# Editing a nanobody against an antibiotic biosynthesis monooxygenase

The target was a protein from a Phycisphaerales bacterium, annotated as an antibiotic biosynthesis monooxygenase; the sequence used may be a single domain of it. The binding site spanned a helical stretch and neighbouring strands, mixing hydrophobic and charged side chains.

Target sequence: MPAAFDFMAPSVSLHLRIRLAPGRRDDFFAFLREAIPFYESPGGIRIELLANSADDHRFIEVVHYATERAYELDQKRVSDDPTMKQFLARWRSFLAEPPIVETYRRHTT

Starting nanobody: QVQLVESGGGLVQVGGSLRLSCVVSGSFDIFSAMGWYRQAPGKRREMVADIDFGDFKDYAGSVKGRFTISRDNAKKTSYLQMNNVKPEDTGVYYCRLYPSDSYWGQGTQVTVSS

Here is the predicted structure of the unmutated complex.
């Protein structure tokens, strides 16, 4: 059985704030059903999609990395893996504008 | 902390070419987009080109077809290739690391002469 990923305690969370081009919602969701298994395939990566309550073309894709190492390895995959680059090209084609990307780590108060 | 250092500015003749470089030091996240802006004397700073982590590029209309942005993630570097330069391309060129408004380079002067 595959090991469960504890999505509630990731070391790094990447936020991809996006706005979809008009008419591209259904195709984008179909794309994500194909792409997310590939994105998550190395392990230690879990992706969720947050929908904006007031604008049905605005989303945040949240990429959770269980460990710093999982995050570092994924950075290499984004830079070096031709299959990842093809997925990212397709992903970008759905967007009306460049994504806003922020990376978050746990902070103690 | 992040520092950005531009290089490659200088004097260039109309119709000529120049290549600008921006090296990021310190903590750098390849998922961040990188950009080039410019400011001519007496004018506000304007976007020239952006490149995101997937190598997608956007250009100001005034430079499209003449300028090319690229990045080398292993070297933490962004490049701006300026071809067929025009007098209106004169200004200080700044590189930027998104999304922060605080991560800019010091600027490099480009002067286009006839």
């Amino acid at each position: 059985m595959p090991a469960a990923f504890d999505f509630m305690a990731p070391s790094v969370s990447l936020h991809l704030r996006i706005r979809l081009a008009p008419g591209r919602r259904d195709d984008f969701f179909a794309f994500l059903r194909e792409a997310i298994p590939f994105y998550e395939s190395p392990g230690g990566i879990r992706i969720e999609l947050l929908a904006n309550s007031a604008d049905d073309h605005r989303f945040i894709e949240v990429v959770h990395y269980a460990t710093e190492r999982a995050y570092e390895l994924d950075q290499k995959r984004v830079s070096d893996d031709p299959t990842m680059k093809q997925f990212l090209a397709r992903w970008r084609s759905f967007l009306a504008e460049p994504p806003i990307v922020e990376t978050y780590r746990r902070h103690t108060t | 902390q992040v520092q950005l250092v531009e290089s490659g500015g200088g004097l260039v003749q109309v119709g000529g070419s120049l290549r600008l470089s921006c090296v990021v030091s310190g903590s750098f996240d390849i998922f961040s987009a990188m950009g080039w802006y410019r400011q001519a004397p007496g004018k506000r700073r304007e976007m020239v080109a952006d490149i995101d982590f997937g190598d997608f590029k956007d250009y100001a209309g005034s430079v499209k077809g003449r300028f090319t942005i690229s990045r080398d993630n292993a070297k933490k570097t962004s490049y701006l290739q300026m071809n067929n330069v025009k007098p209106e391309d004169t200004g200080v060129y700044y590189c930027r690391l998104y999304p922060s408004d605080s991560y800019w380079g010091q600027g490099t002067q480009v002067t286009v002469s006839s």

Residues are numbered sequentially along each chain, not by an antibody scheme. Nothing was measured: every structure and outcome here came from a predictive model.

In the starting complex, the binder's CDR1 loop set Ile30 and Phe31 against the target's Gln75 and Val78, with Asp29 hydrogen bonding nearby. CDR2 placed Phe53 and Phe56 around the target's Leu88, while Asp52 formed a salt bridge with its Arg92. Each candidate was compared with the baseline, meaning the best design so far.

## Isoleucine 30 to leucine and phenylalanine 31 to isoleucine

Bearing these CDR1 edits, the binder was predicted to bind less strongly. Ile30 had rested on the target's Gln75 and Val78, and Phe31 had also reached Leu14 and Tyr71. No reliable pose emerged afterwards. Keeping both positions hydrophobic was apparently not enough, though neither edit could be blamed individually.

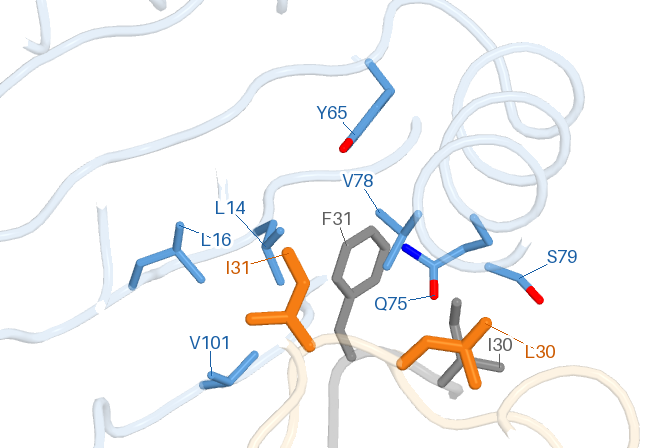
Isoleucine 30 to leucine and phenylalanine 31 to isoleucine, with old side chains gray, new ones orange, and target residues including Leu14, Gln75 and Val78 blue. Only one of the repeated predictions is pictured each time, with dashes for its possible hydrogen bonds; a bond that most other predictions lack is treated as absent in the text.

## Phenylalanine 31 to glutamate and phenylalanine 56 to aspartate

With these edits, the modelled complex seemed far more loosely bound, and its arrangement was uncertain. Besides replacing the CDR1 ring, the pair removed one in CDR2 that had covered the target's Leu88, Ala89 and Arg92. Carboxylates are costly to strip of water, so they probably suited these largely nonpolar contacts poorly.

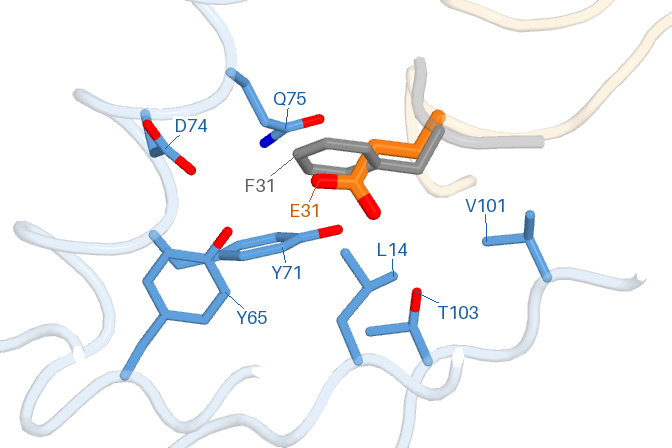
Phenylalanine 31 to glutamate, laid onto the earlier pose, near the target's Leu14, Tyr71 and Gln75.

## Proline 99 to glycine

Taken alone, this CDR3 edit was expected to leave binding about as tight as the baseline's. Proline had only grazed the target's Val101 and Glu102, and glycine similarly brushed Ile100 and Val101. There was probably little to lose here, and the edit was not kept.

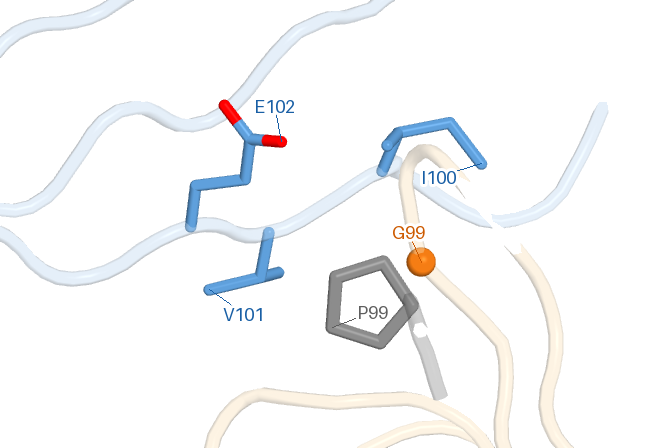
Proline 99 to glycine beside the target's Ile100, Val101 and Glu102.

## Phenylalanine 53 to tyrosine

Carrying this CDR2 edit, the binder had essentially unchanged predicted affinity. Phenylalanine had nestled among the target's Leu16, Leu88, Trp91 and Val101. Tyrosine held only Leu88 and Trp91, but the binder's Phe31 picked up Leu16 and Leu88, perhaps compensating. The baseline stayed.

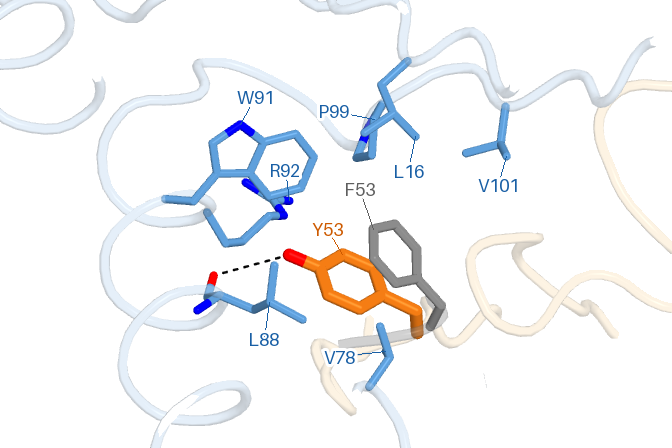
Phenylalanine 53 to tyrosine among the target's Leu16, Leu88, Trp91 and Val101.

## Aspartate 29 to arginine

With arginine at this CDR1 position, the predicted complex seemed much looser. Aspartate had hydrogen bonded to the target's Tyr71 and Thr103, whereas the candidate could not be placed with confidence. A long, positive side chain plausibly could not reproduce that short-range geometry.

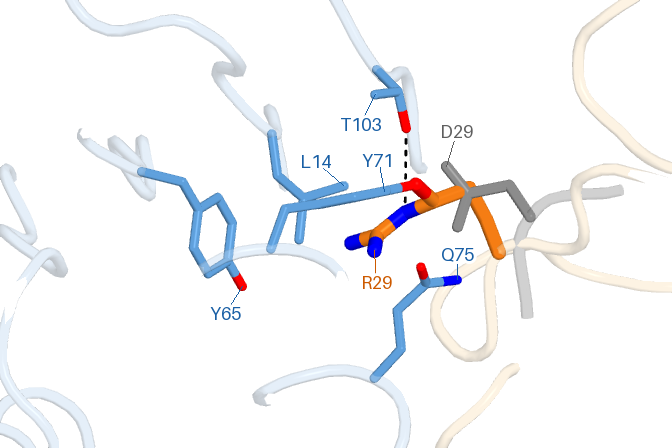
Aspartate 29 to arginine near the target's Tyr71 and Thr103.

## Phenylalanine 56 to arginine and aspartate 58 to asparagine

Taken together, these CDR2 edits were expected to weaken binding greatly. Phe56 had leaned on the target's Arg92, and Asp58 had lain at that residue's fringe. No dependable pose resulted. Adding a positive charge while removing a negative one may have made the loop a poor partner for arginine.

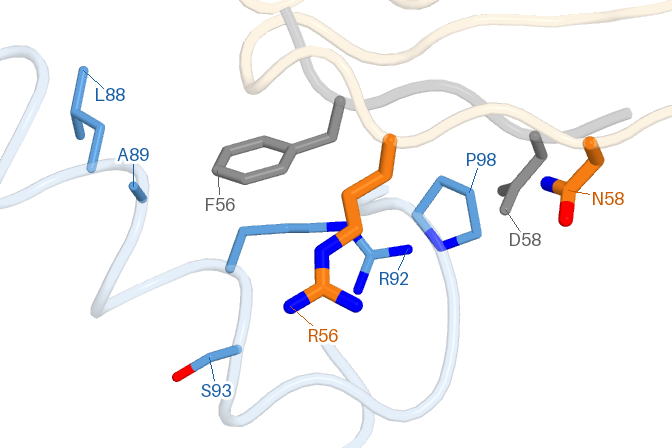
Phenylalanine 56 to arginine and aspartate 58 to asparagine around the target's Leu88, Ala89 and Arg92.

## Proline 99 to lysine

Bearing lysine here, the binder was predicted to bind more strongly. Where proline had hardly engaged the target, lysine formed a salt bridge with Glu102 and a hydrogen bond to the Val101 backbone. The binder's Asp50 and Tyr98 also settled against the target's Pro98. A better grip on the strand probably outweighed the contacts that Ile30 and Phe56 gave up, and this candidate became the baseline.

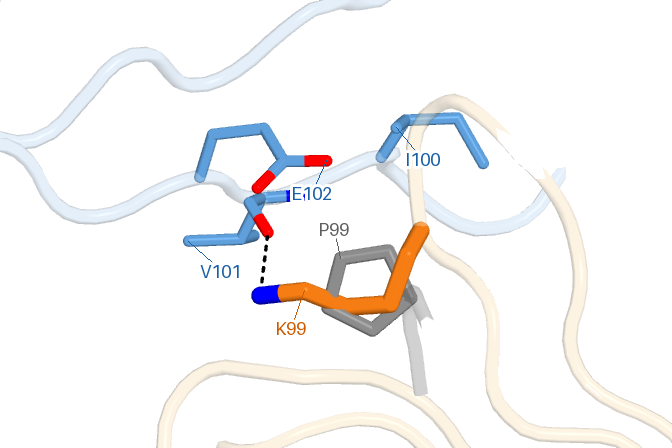
Proline 99 to lysine beside the target's Val101 and Glu102.

## Aspartate 29 to methionine

With methionine, the modelled complex seemed more loosely bound. The hydrogen bond to the target's Thr103 gave way to packing along Val101, Glu102 and Thr103, and the binder's Lys99 lost its bond to the Val101 backbone. Nonpolar contact appeared a poor trade for those polar links.

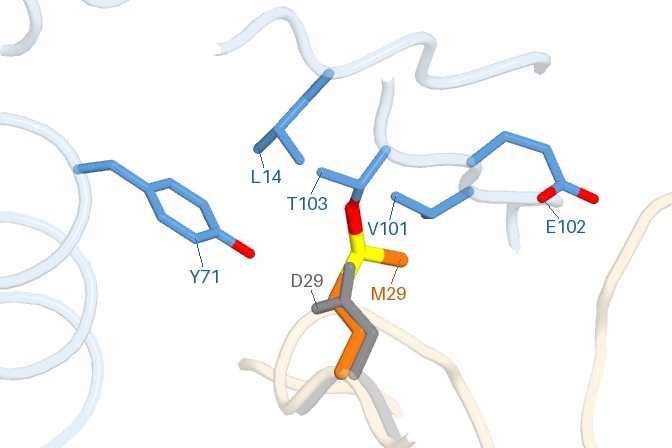
Aspartate 29 to methionine alongside the target's Val101, Glu102 and Thr103.

## Serine 32 to arginine

On its own, this CDR1 edit was expected to give much weaker binding than the baseline. Serine had skimmed the target's Val101; arginine found no lasting partner, and the binder's Lys99 lost its hold on both Val101 and Glu102. Repulsion between the positive side chains was one possible cause.

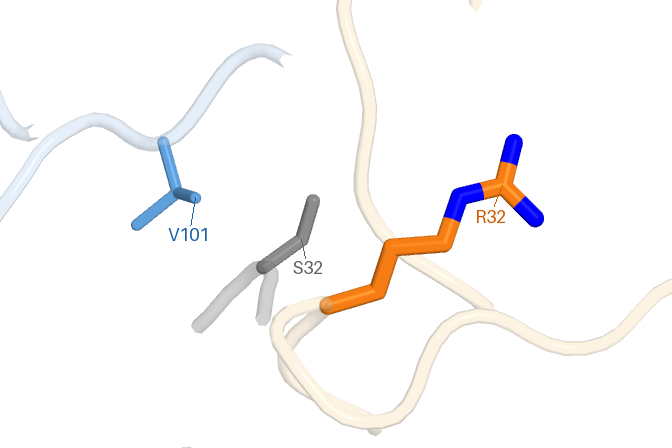
Serine 32 to arginine near the target's Val101.

## Tyrosine 98 to leucine and lysine 99 to isoleucine

Carrying both CDR3 edits, the binder had lower predicted affinity. Tyrosine had spanned the target's Pro98 and Ile100, but leucine reached only Ile100. Isoleucine touched Glu102 yet could not replace lysine's salt bridge or hydrogen bond. Either loss might have been responsible.

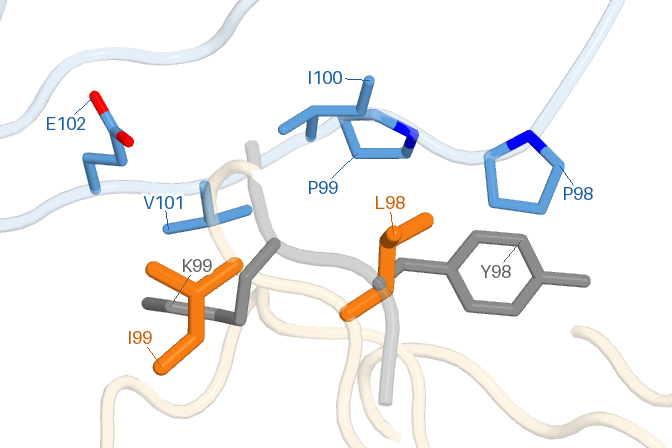
Tyrosine 98 to leucine and lysine 99 to isoleucine along the target's Pro98 to Glu102.

## Serine 32 to glutamate

With glutamate, the predicted complex seemed less tightly bound. The new side chain pressed against the target's Val101 more than serine had, but the binder's Phe31 lost that residue and Lys99 again lost its polar links. Since both charges fared badly, charge of either sign may be unwelcome beside this valine.

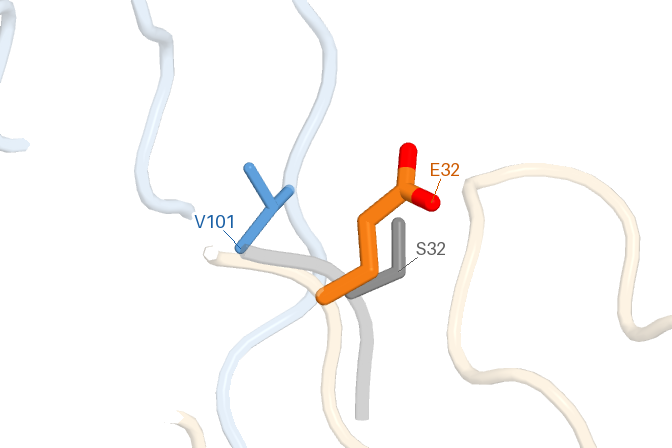
Serine 32 to glutamate near the target's Val101.

## Tyrosine 98 to phenylalanine

Taken alone, this edit was expected to match the baseline's binding, and it was not adopted. Phenylalanine covered the target's Pro98 and Ile100 as tyrosine had, suggesting that the hydroxyl was dispensable. The salt bridge from the binder's Lys99 to Glu102 vanished without evident cost, so it was probably not lysine's whole contribution.

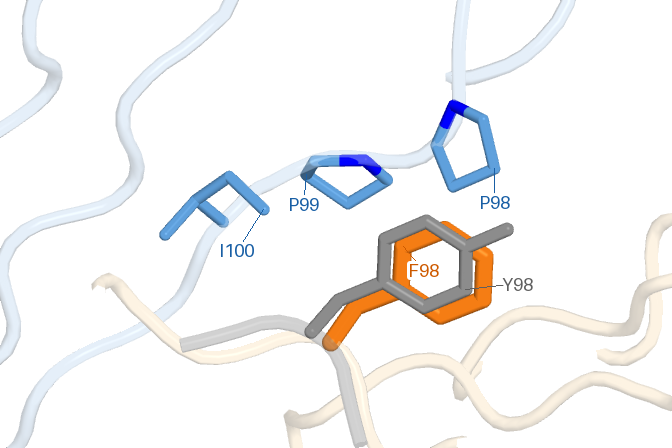
Tyrosine 98 to phenylalanine against the target's Pro98 and Ile100.

## Phenylalanine 31 to tyrosine and serine 32 to tryptophan

Bearing these CDR1 edits, the binder was predicted to bind more tightly. Tyrosine retained the ring's contacts with the target's Leu14, Tyr71, Gln75 and Val78, let go of Val101, and added a hydrogen bond to the Gln75 backbone. Tryptophan made no persistent target contact, while the binder's Ile30 regained Val78. The helix seemed better held, although the credit could not be divided. Both edits entered the baseline.

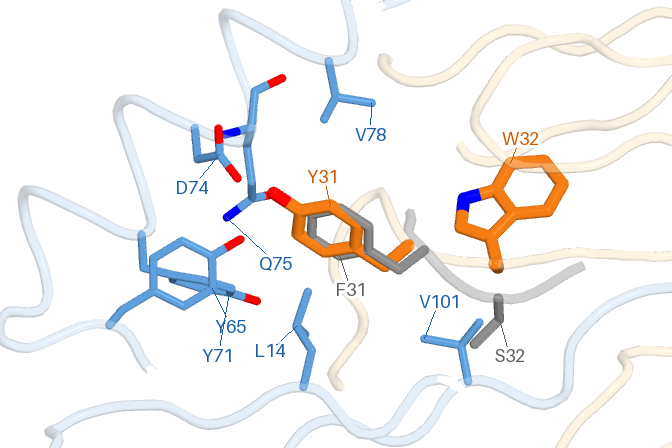
Phenylalanine 31 to tyrosine and serine 32 to tryptophan near the target's Tyr71, Gln75, Val78 and Val101.

## Tyrosine 98 to asparagine

With asparagine, the modelled complex seemed looser. Tyrosine had lain against the target's Pro98, but its replacement had no stable partner and the pose shifted. In CDR1, Asp29 swapped the target's Thr103 for Gln75, which Tyr31 released. The ring may have been steadying the whole binder.

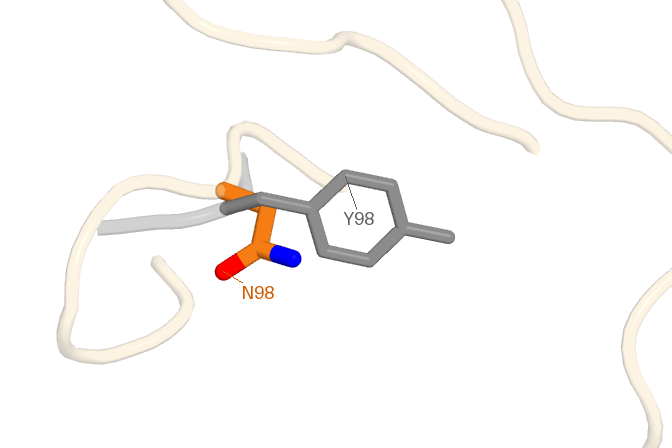
Tyrosine 98 to asparagine, with the old binder laid onto the new pose and no target residue close enough to draw.

## Tyrosine 98 to aspartate

By itself, this edit was also expected to bind less tightly than the baseline. Aspartate lost the target's Pro98, and the same CDR1 changes followed. The resemblance to asparagine pointed to the missing ring, more than the charge, as the likely cause.

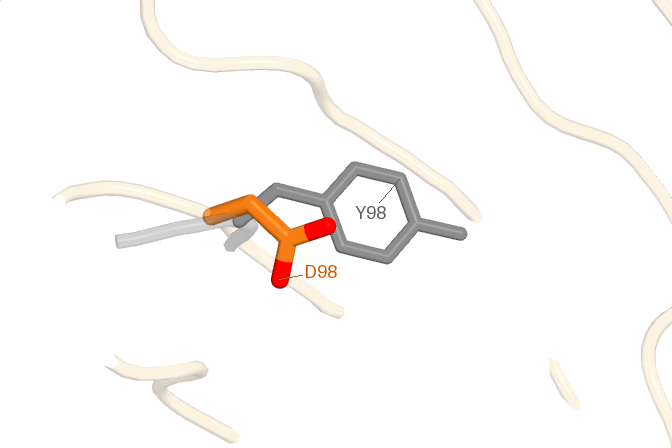
Tyrosine 98 to aspartate, with the old binder laid onto the new pose and no target residue near enough to show.

## Aspartate 29 to asparagine

Carrying asparagine, the binder had higher predicted affinity and became the baseline. The amide kept the hydrogen bond to the target's Thr103 but released Tyr71. Elsewhere, the binder's Trp32 bonded to the Val101 backbone and Asp50 paired with Arg92, while Ile30 and Tyr31 lost their hydrogen bonds to Gln75. Unlike arginine or methionine, asparagine preserved aspartate's size and polarity, and it may have been easier to shield from water without the charge.

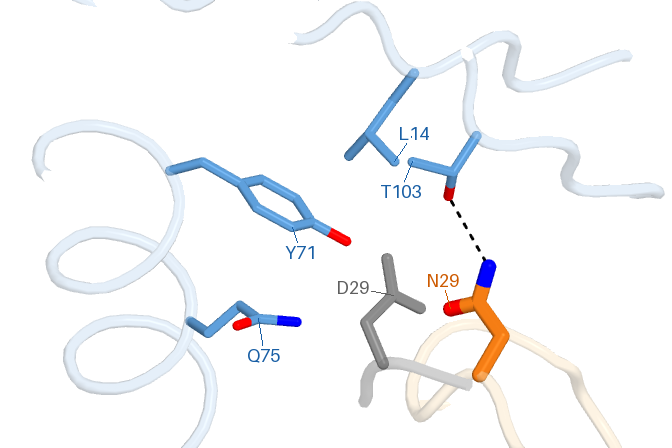
Aspartate 29 to asparagine near the target's Tyr71 and Thr103.

## Phenylalanine 53 to methionine

With methionine, the predicted complex seemed more tightly bound. It kept phenylalanine's contacts with the target's Leu88 and Trp91 and extended to Val78. The binder's Ile30 also returned to Val78, and Tyr31 hydrogen bonded to Asp74. A flexible chain perhaps fitted this hydrophobic patch better than either rigid ring, and the edit was carried forward.

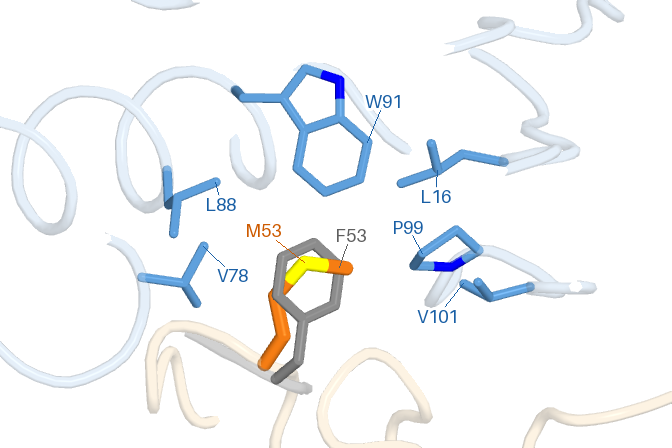
Phenylalanine 53 to methionine among the target's Val78, Leu88 and Trp91.

## Phenylalanine 56 to serine

Taken alone, this edit was expected to bind about as tightly as the baseline, which was retained. Serine still touched the target's Arg92 but gave up Ala89. The ring thus seemed dispensable here, hinting that the earlier pairs involving this position suffered from their charges or their other edit.

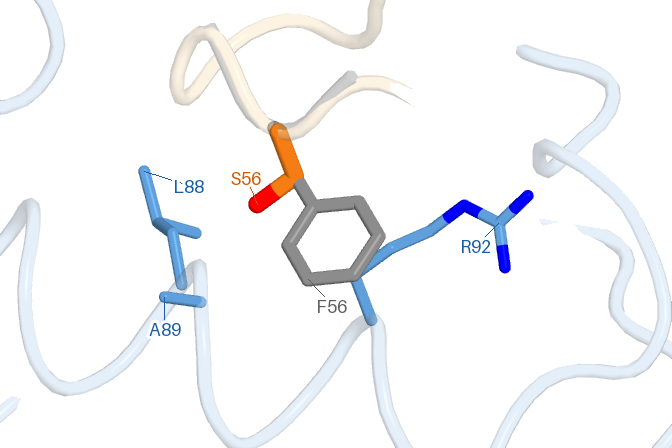
Phenylalanine 56 to serine beside the target's Ala89 and Arg92.

## The final design

The best design combined aspartate 29 to asparagine, phenylalanine 31 to tyrosine, serine 32 to tryptophan, phenylalanine 53 to methionine and proline 99 to lysine. It was predicted to bind far better than the starting nanobody, with a confidently modelled interface.

Final sequence: QVQLVESGGGLVQVGGSLRLSCVVSGSFNIYWAMGWYRQAPGKRREMVADIDMGDFKDYAGSVKGRFTISRDNAKKTSYLQMNNVKPEDTGVYYCRLYKSDSYWGQGTQVTVSS

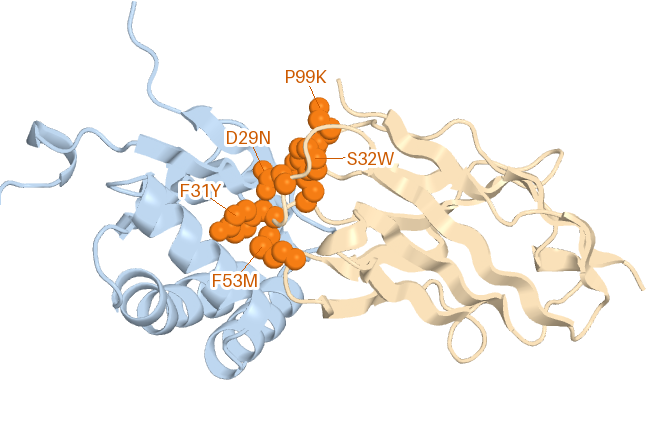
The final complex, with the target pale blue, the binder pale orange and side chains that differ from the start as orange spheres.

## What this target wants from a binder

The predictions favored a hydrophobic core. An aromatic ring at binder position 31 covered the target's Leu14, Tyr71 and Val78, supported by Ile30, while methionine at 53 fitted Val78, Leu88 and Trp91. Another ring at 98, tyrosine or phenylalanine, lay over the target's Pro98 and Ile100.

Around that core, they favored a short polar side chain at 29, preferably asparagine, to hydrogen bond with the target's Thr103. Tryptophan at 32 engaged Val101, though it was introduced only alongside Tyr31. Lysine was preferred at 99, yet it had no steady target contact in the final complex, leaving its role there uncertain. The binder's Asp50 and Asp58 paired with the target's Arg92, Asp55 with Lys85, and Asp101 with Arg17.

The predictions argued against long side chains at 29, charges at 32 and small polar residues at 98. Less certainly, because the edits came in pairs, they disfavored losing the ring at 31, placing a charge at 56 or neutralizing Asp58.